User: The target is the Hpt domain-containing protein from Nitratireductor, and the binder is a 75-residue miniprotein.
Target sequence: MSETIERRLFDLIQLERQTLGDKMLEREVLQLFLQQISDIQTGIAAADDRVRREMAHALAGSARALGAHALADAAARIETGRQEAADLEALIEAARQTRHLVEMRAASS
Starting binder sequence: SRAYRELLRLFSRISSEIKERGDPAGLARFIILARLFIGGYKIVRIRRRGGSDATEELAKAFIEELKRFLERLKA

Backbone model:
Amino acid sequence: MSETIERRLFDLIQLERQTLGDKMLEREVLQLFLQQISDIQTGIAAADDRVRREMAHALAGSARALGAHALADAAARIETGRQEAADLEALIEAARQTRHLVEMRAASS
Amino acid sequence: SRAYRELLRLFSRISSEIKERGDPAGLARFIILARLFIGGYKIVRIRRRGGSDATEELAKAFIEELKRFLERLKA
Repeated sequence: MSETIERRLFDLIQLERQTLGDKMLEREVLQLFLQQISDIQTGIAAADDRVRREMAHALAGSARALGAHALADAAARIETGRQEAADLEALIEAARQTRHLVEMRAASS
Repeated sequence: SRAYRELLRLFSRISSEIKERGDPAGLARFIILARLFIGGYKIVRIRRRGGSDATEELAKAFIEELKRFLERLKA
């Protein structure tokens, strides 16, 4: 996977800036983020249109702050778009890929 | 809900205290941690339509953490 694609999935430079290099803080925010991703993965497909937009809005904010740009963009499409099946599939796939990278980062701390 | 409004009020109070102390690093640490917690709380609350005991317990637990943190800032 290219550096650009990996940075779009999980921008470690932004993560480090947001957590000020504080490994304990990083671990705490990554655990909270993993819980959010899990809640989205288990709940967003069954939710109605309004609930999906609100869930996506919350996830997008967290993802953008931590440097998970691809996930943030996928969530923003659900929040503001027509919520086509392809948009939901893209969000679920971005969540899977992002979760993997976040778990690897949390394990290396 | 009442717990959610108290959560937001405490967030505002703590942010103000840190800013008044001139601790921008501490403010940044608090903001990112609180953003992640509040985001997760919203997702759970929205799924449960705001009335579940689990949502209230989560809010109360975070409120207690924020109160302890605020007391440490004032010490």
All the structures here are computed, and each verdict on binding is a prediction resting on a modelled interface, not a measurement. Is binding better after Ile46Leu, in the binder's helix 2, or not?

Model: Better, yes, by prediction. In the starting design, the binder's Ile46 lies against the target's Val51 and Glu54. Leu46 keeps both and also reaches the target's Met55, while the neighbouring Arg47 now rests against the target's Asp39. The two side chains are equally greasy and nearly equal in size, so the gain probably comes from leucine's different shape, which lets it touch one more nonpolar residue. Leu46 enters the working design.

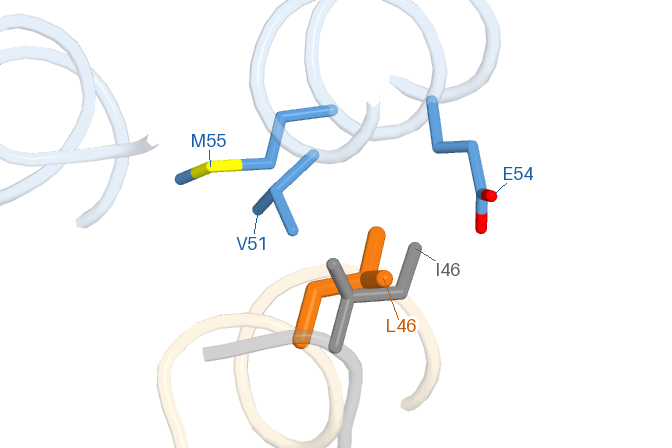
Ile46Leu in close-up, with the old side chain in gray, the new one in orange and the target's Val51, Glu54 and Met55 in blue. These views use one predicted model apiece and draw its polar contacts as dashes; the text goes by what most predictions agree on, which may be fewer bonds.

User: If you have time, could you check for me whether Ile43Val, also in helix 2, gives the target a stronger partner than the working design?

Model: No, a weaker one, and by a wide margin in the prediction. Ile43 sits among the target's Gln36, Asp39, Ile40 and Ala58. With Val43, the model no longer places the residue reliably, so its new contacts can't be read. Valine is one carbon smaller than isoleucine, and the likely reason is that it fills this spot less well. Ile43 stays.

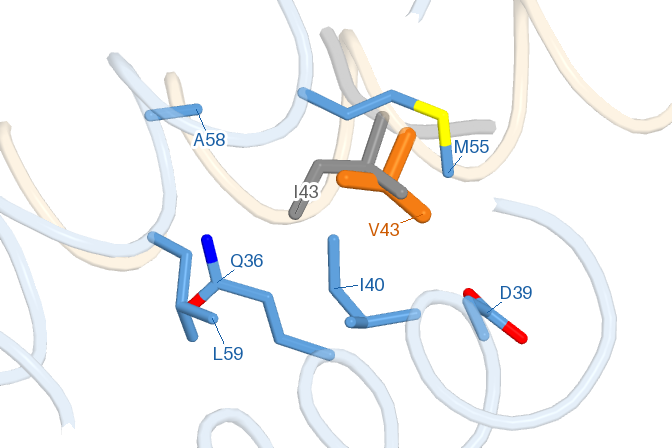
Ile43Val in close-up, with the target's Gln36, Asp39, Ile40, Met55, Ala58 and Leu59.

User: Would Leu36Ile + Arg47Ile make the binder better?

Model: Probably not; it looks worse. Leu36 touches the target's Leu32, Phe33 and Leu66, and its backbone hydrogen-bonds to the target's Gln36. Ile36 keeps that hydrogen bond and gains Val29 and Ser62, but loses Phe33. Arg47 has a salt bridge with the target's Asp39 and a hydrogen bond to Thr42. Ile47 lies against Asp39, Gly43 and Met55 but has neither polar link, since it carries no charge. That loss may explain the drop, though the two mutations came together and can't be separated. Neither is kept.

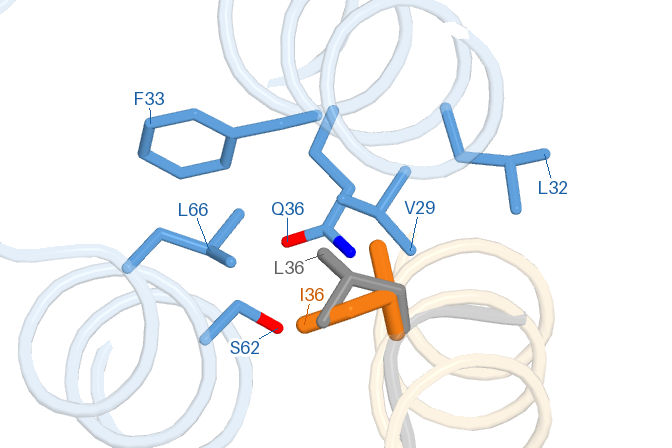
Leu36Ile in close-up, with the target's Val29, Leu32, Phe33, Gln36, Ser62 and Leu66.

User: Would Val44Ala likely compromise the hold of the binder on the target?

Model: Unlikely; the predicted hold tightens. Val44 only grazes the target's Asp39, and so does Ala44. Elsewhere, the binder's Leu36 picks up the target's Val29, while Arg47 loses its salt bridge with Asp39. The contacts don't clearly account for the gain; perhaps a smaller side chain simply suits the edge of the interface. Ala44 joins the working design.

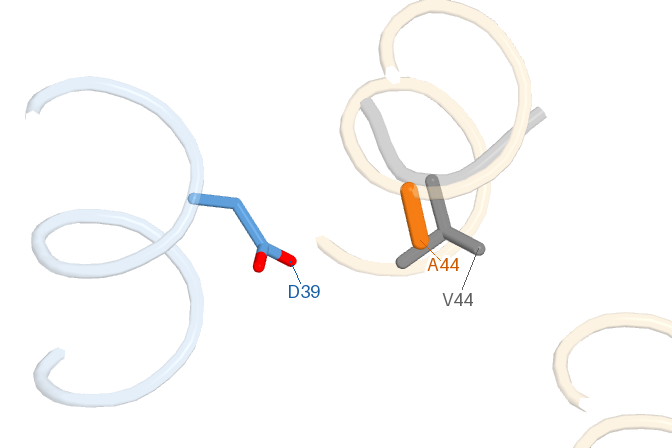
Val44Ala in close-up, with the target's Asp39.

User: Is this binder a worse binder after Ala28Trp + Arg47His than the working design is?

Model: Yes, it is predicted to bind far worse. Ala28 rests on the target's Leu20, and Arg47 currently lies along Asp39 and Gly43 with a hydrogen bond to Thr42. After the change, neither new residue has a dependable modelled position. Tryptophan is much larger than alanine, so crowding near Leu20 is a plausible cause, but histidine arrived in the same step and the blame can't be divided. Both mutations are dropped.

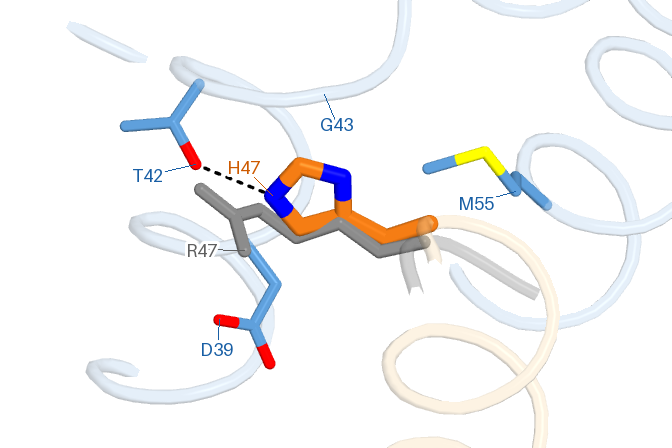
Arg47His in close-up, with the target's Asp39, Thr42, Gly43 and Met55.

User: Is binding better after Ile32Lys + Gly39Phe, or not?

Model: Not. It's much worse in the prediction. Ile32 is surrounded by the target's Leu25, Val29 and Leu66, all nonpolar. Gly39 just brushes Gln36, Ala58 and Ser62. Neither Lys32 nor Phe39 is placed with confidence. A charged lysine is a poor match for a greasy pocket, and phenylalanine is far bulkier than glycine, so either could be at fault. The working design keeps Ile32 and Gly39.

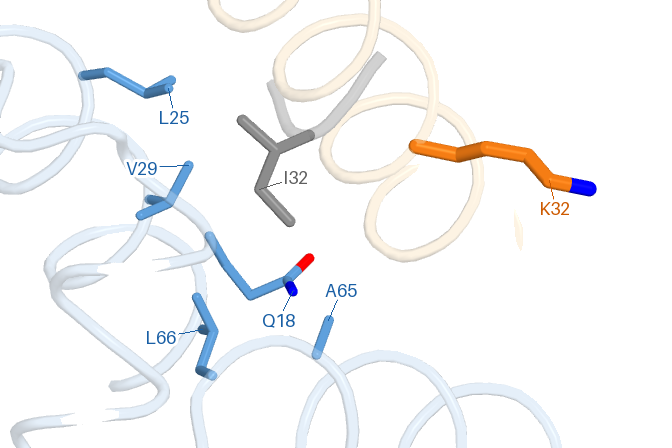
Ile32Lys in close-up, with the target's Gln18, Leu25, Val29, Ala65 and Leu66.

User: If you have time, could you check for me whether Leu36Met + Gly40Ala + Leu58Lys gives the target a stronger partner than the working design? The first two are in helix 2, the third in helix 3.

Model: Yes, a much stronger partner, as predicted. Met36 keeps everything Leu36 had: the target's Val29, Leu32, Phe33, Ser62 and Leu66, plus the backbone hydrogen bond to Gln36. Ala40 rests on Gln36, which Gly40 only skimmed. Leu58 had no steady contact, and Lys58 comes just within reach of Gln35. Arg47 also regains its salt bridge with Asp39. These are small changes for a large gain, and nothing here shows which mutation matters most. All three are carried forward.

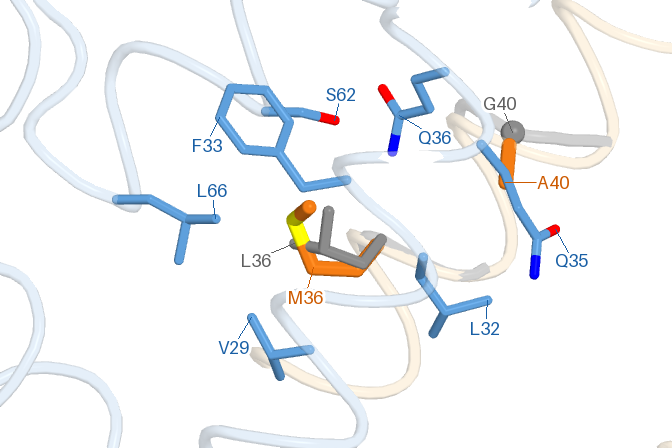
Leu36Met and Gly40Ala in close-up, with the target's Val29, Leu32, Phe33, Gln35, Gln36, Ser62 and Leu66.

User: Would Gly39Pro make the binder better?

Model: Probably not; it looks far worse. Gly39 lightly touches the target's Gln36, Ala58 and Ser62, whereas Pro39 lies against Ala58. The binder's Leu33 even gains contact with Leu25, so the contact list doesn't explain the fall. One inference is that there is little room here for anything larger than glycine. Gly39 remains.

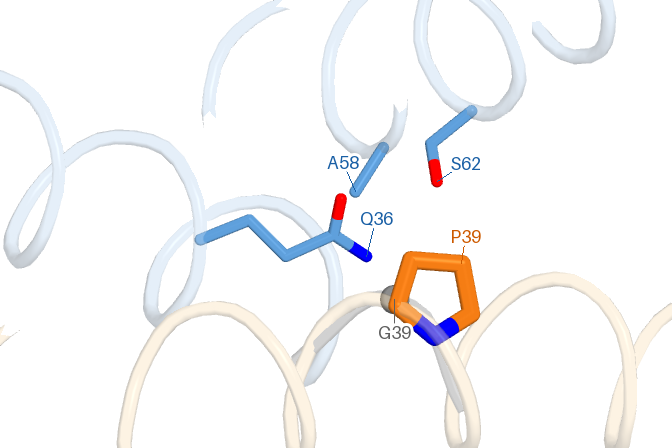
Gly39Pro in close-up, with the target's Gln36, Ala58 and Ser62.

User: Would Ala25Asp + Arg47Ala likely compromise the hold of the binder on the target?

Model: Unlikely; the predicted hold stays about the same. Asp25 sits more firmly on the target's Leu20 than Ala25 did. Ala47 still touches Asp39 but, being short and uncharged, gives up Arg47's salt bridge to Asp39 and its hydrogen bond to Thr42. Either those polar links add little to the prediction, or Asp25 offsets their loss; the pair can't say which. With no gain, the working design is unchanged.

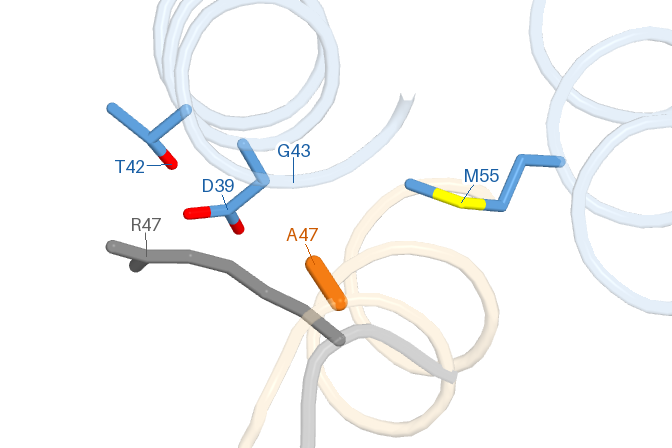
Arg47Ala in close-up, with the target's Asp39, Thr42, Gly43 and Met55.

User: Is this binder a worse binder after Ile18Phe + Ala25Asp + Leu73Val than the working design is? Position 18 is in helix 1 and position 73 in helix 3.

Model: Yes, it is predicted to bind far worse. Yet the contacts barely move: residues 18 and 73 have no steady contact with the target before or after, and residue 25 grazes Leu20 either way. Ala25Asp was also in the previous step, which came out level, so suspicion falls on Ile18Phe, Leu73Val or the combination. Both alter side-chain size away from the interface, which might disturb the binder itself. None of the three is kept.

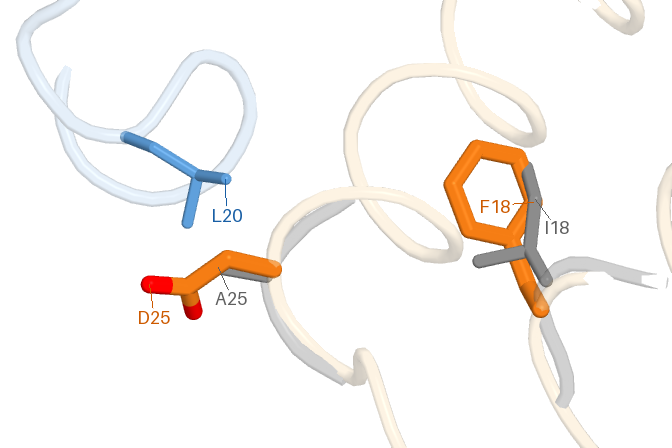
Ala25Asp and Ile18Phe in close-up, with the target's Leu20.

User: Is binding better after Leu33Val + Phe37Ile, or not?

Model: Not. It's worse, by prediction. Leu33 skims the target's Leu25, Glu28, Val29 and Leu32, while Val33 settles on Glu28 alone. Phe37 and Ile37 both lie against Leu32. The binder's Thr55 and Lys58 gain hydrogen bonds to Gln35, but Arg29 loses its contact with Leu25. Both new side chains are smaller, so thinner nonpolar cover is a likely reason, with the two shares unknown. Leu33 and Phe37 stay.

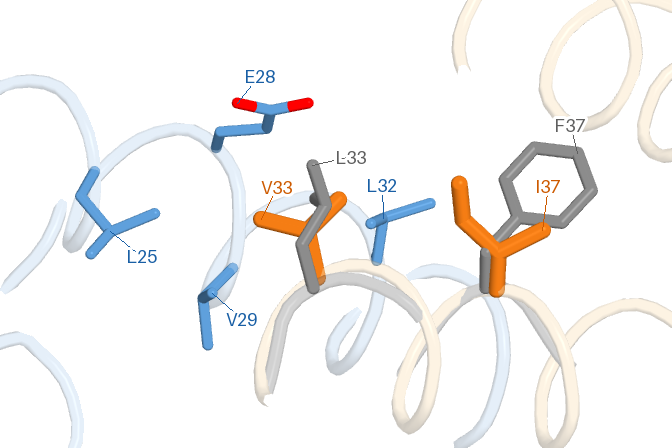
Leu33Val and Phe37Ile in close-up, with the target's Leu25, Glu28, Val29 and Leu32.

User: If you have time, could you check for me whether Gly39Thr + Ala44Val gives the target a stronger partner than the working design?

Model: No, a far weaker one in the prediction. Thr39 presses on the target's Gln36 and Ala58, where Gly39 only brushed past, and Val44 touches Gln35 and Asp39 lightly. Meanwhile the binder's Ile43 loses Met55 and Leu59, and Leu46 loses Val51. Both new side chains are larger, and the added bulk may push those neighbours out of place. The step can't split the cost between them. Gly39 and Ala44 stay.

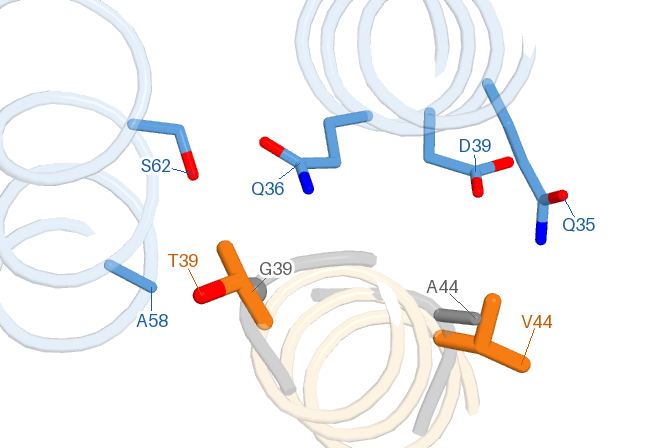
Gly39Thr and Ala44Val in close-up, with the target's Gln35, Gln36, Asp39, Ala58 and Ser62.

User: Would Ile32Val make the binder better?

Model: Probably not; it looks worse. Ile32 touches the target's Leu25, Val29 and Leu66, and Val32 holds on to Leu25 only. Valine is just as nonpolar but smaller, so lost reach is the likely reason. This mutation came alone, so the drop belongs to position 32. Ile32 stays.

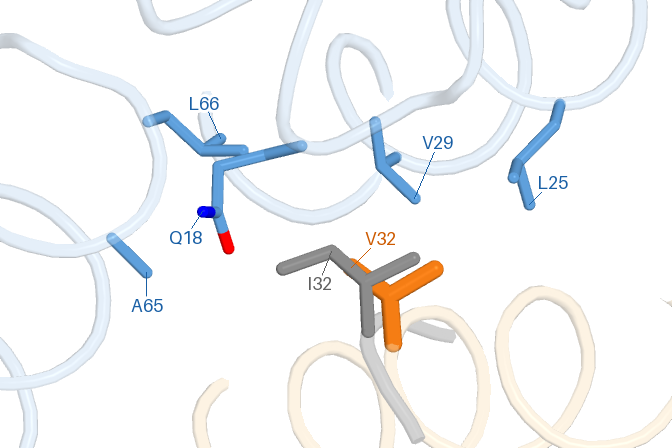
Ile32Val in close-up, with the target's Gln18, Leu25, Val29, Ala65 and Leu66.

User: Would Ile43Gly likely compromise the hold of the binder on the target?

Model: Yes, likely compromising it badly, according to the prediction. In the working design, Ile43 meets the target's Gln36, Asp39, Ile40, Met55, Ala58 and Leu59. Gly43 has no side chain to fill that space, and the model can't place it reliably. The result agrees with the earlier valine at this position: losing size here appears costly. Ile43 stays.

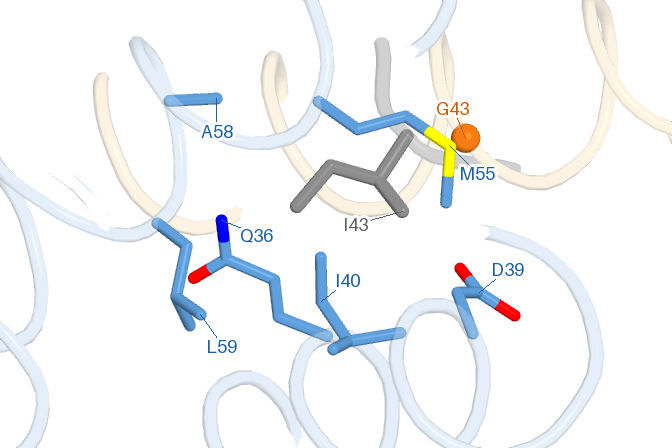
Ile43Gly in close-up, with the target's Gln36, Asp39, Ile40, Met55, Ala58 and Leu59.

User: Is this binder a worse binder after Met36Leu than the working design is?

Model: No, it is predicted to bind about the same. Leu36 gives up the target's Ser62 but keeps Val29, Leu32, Phe33, Leu66 and the backbone hydrogen bond to Gln36. Both side chains are nonpolar and similar in size, which probably explains the tie. It also suggests that methionine alone doesn't account for the large gain it arrived with. The working design keeps Met36.

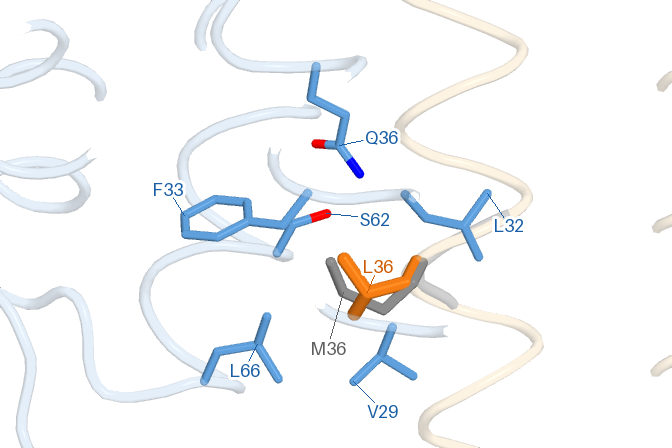
Met36Leu in close-up, with the target's Val29, Leu32, Phe33, Gln36, Ser62 and Leu66.

User: Is binding better after Arg35Gln, or not?

Model: Not better; the prediction is essentially unchanged. Arg35 sits at the margin, close to the target's Ser62 and Ala65, and Gln35 approaches only Ser62. The binder's Met36 loses Phe33 as well. Arginine's charge has no opposite partner here, so removing it probably costs little. Arg35 stays.

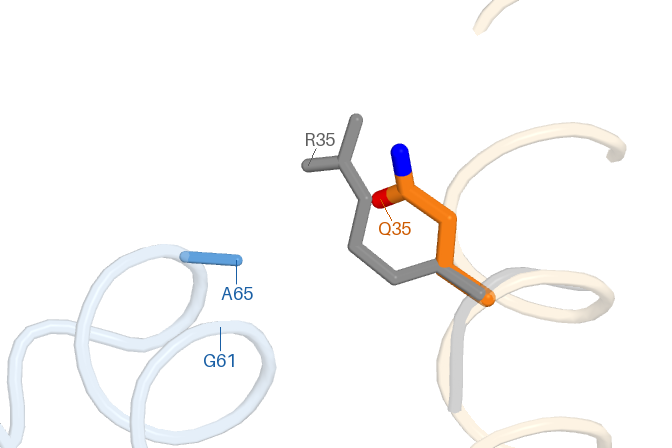
Arg35Gln in close-up, with the target's Gly61 and Ala65.

User: If you have time, could you check for me whether Ala40Gly gives the target a stronger partner than the working design?

Model: No, an equivalent one is predicted. Ala40 rests on the target's Gln36, Gly40 merely skims it, and the binder's Ile43 loses Met55. Only a single methyl group is removed, which fits so small an effect. So Ala40, like Met36, doesn't explain the earlier large gain by itself. Ala40 stays.

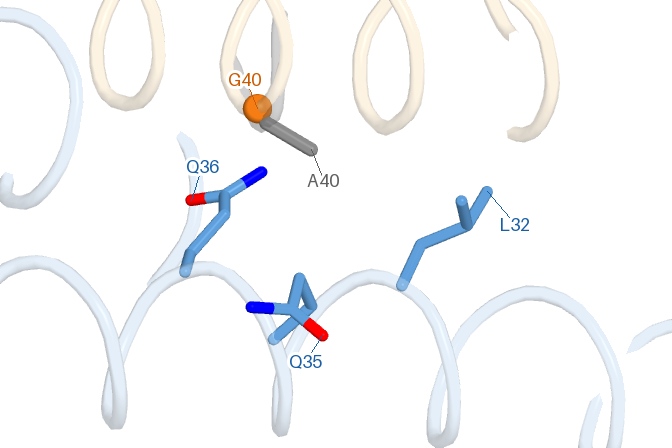
Ala40Gly in close-up, with the target's Leu32, Gln35 and Gln36.

User: Would Ala28Leu make the binder better?

Model: Probably not; it looks far worse. Ala28 and Leu28 both touch the target's Leu20, so the listed contacts don't reveal the problem. Leucine is a larger greasy side chain, and perhaps that bulk is poorly accommodated at this edge. Ala28 stays.

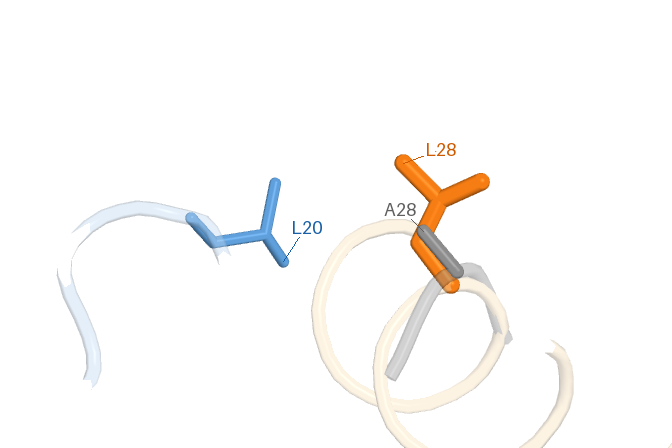
Ala28Leu in close-up, with the target's Leu20.

User: Would Ala28Gln + Leu33Arg likely compromise the hold of the binder on the target?

Model: Unlikely; the predicted hold tightens. Gln28 still touches the target's Leu20, and its side chain adds hydrogen bonds to Gln18, one of them to that residue's backbone. Leu33 only skimmed its surroundings, whereas Arg33 lies against Leu25 and Glu28 and forms a salt bridge with Glu28. The binder's Met36 loses Phe33. The likely reason is that polar and charged side chains have found matching partners, though the step doesn't show how much each contributes. Both are carried forward.

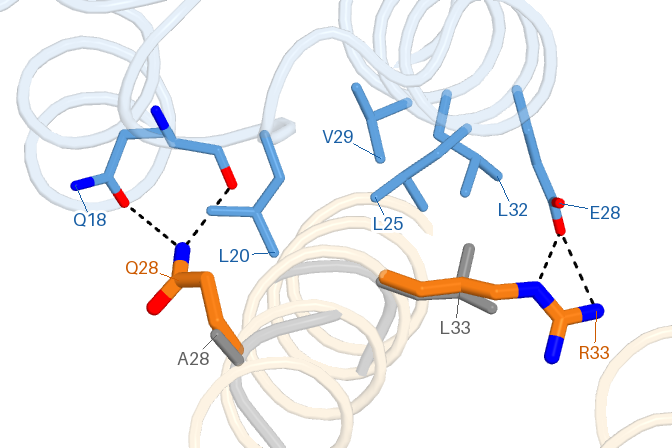
Leu33Arg and Ala28Gln in close-up, with the target's Gln18, Leu20, Leu25, Glu28, Val29 and Leu32.

User: Which design comes out best overall, and how does it differ from the start?

Model: The best is the working design after that last step. It is predicted to bind far better than the start, and carries Ala28Gln, Leu33Arg, Leu36Met, Gly40Ala, Val44Ala, Ile46Leu and Leu58Lys.
Final binder sequence: SRAYRELLRLFSRISSEIKERGDPAGLQRFIIRARMFIGAYKIARLRRRGGSDATEEKAKAFIEELKRFLERLKA

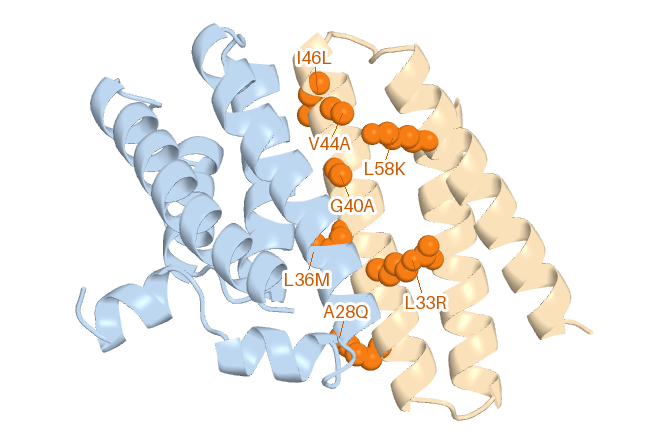
The whole final complex, with the target in pale blue, the binder in pale orange and the side chains that differ from the start as orange spheres.

User: What does this target want from a binder?

Model: The predictions favor a helix with a nonpolar core and polar contacts towards its ends. Ile32 and Ile43 are the clearest anchors: they meet greasy parts of the target, and even trimming either to valine is costly. Position 36 accepts leucine or methionine about equally. Leucine is favored over isoleucine at 46. Phe37 covers the target's Leu32, but its one replacement came paired, so its own value is uncertain.

Around that core, matched polarity helps. Glutamine at 28 and arginine at 33, facing the target's Gln18 and Glu28, are favored as a pair. Arg29 makes a salt bridge with the target's Asp22, though it was never varied. Arg47 pairs with Asp39, but its worth is unsettled, since alanine there, alongside Ala25Asp, came out level.

The predictions advise against bulk at 39, where proline alone, and phenylalanine or threonine in company, all did far worse than glycine. They favor alanine over valine at 44, and warn against large greasy side chains at 28. Changes away from the interface need care too, as the step with Ile18Phe and Leu73Val suggests.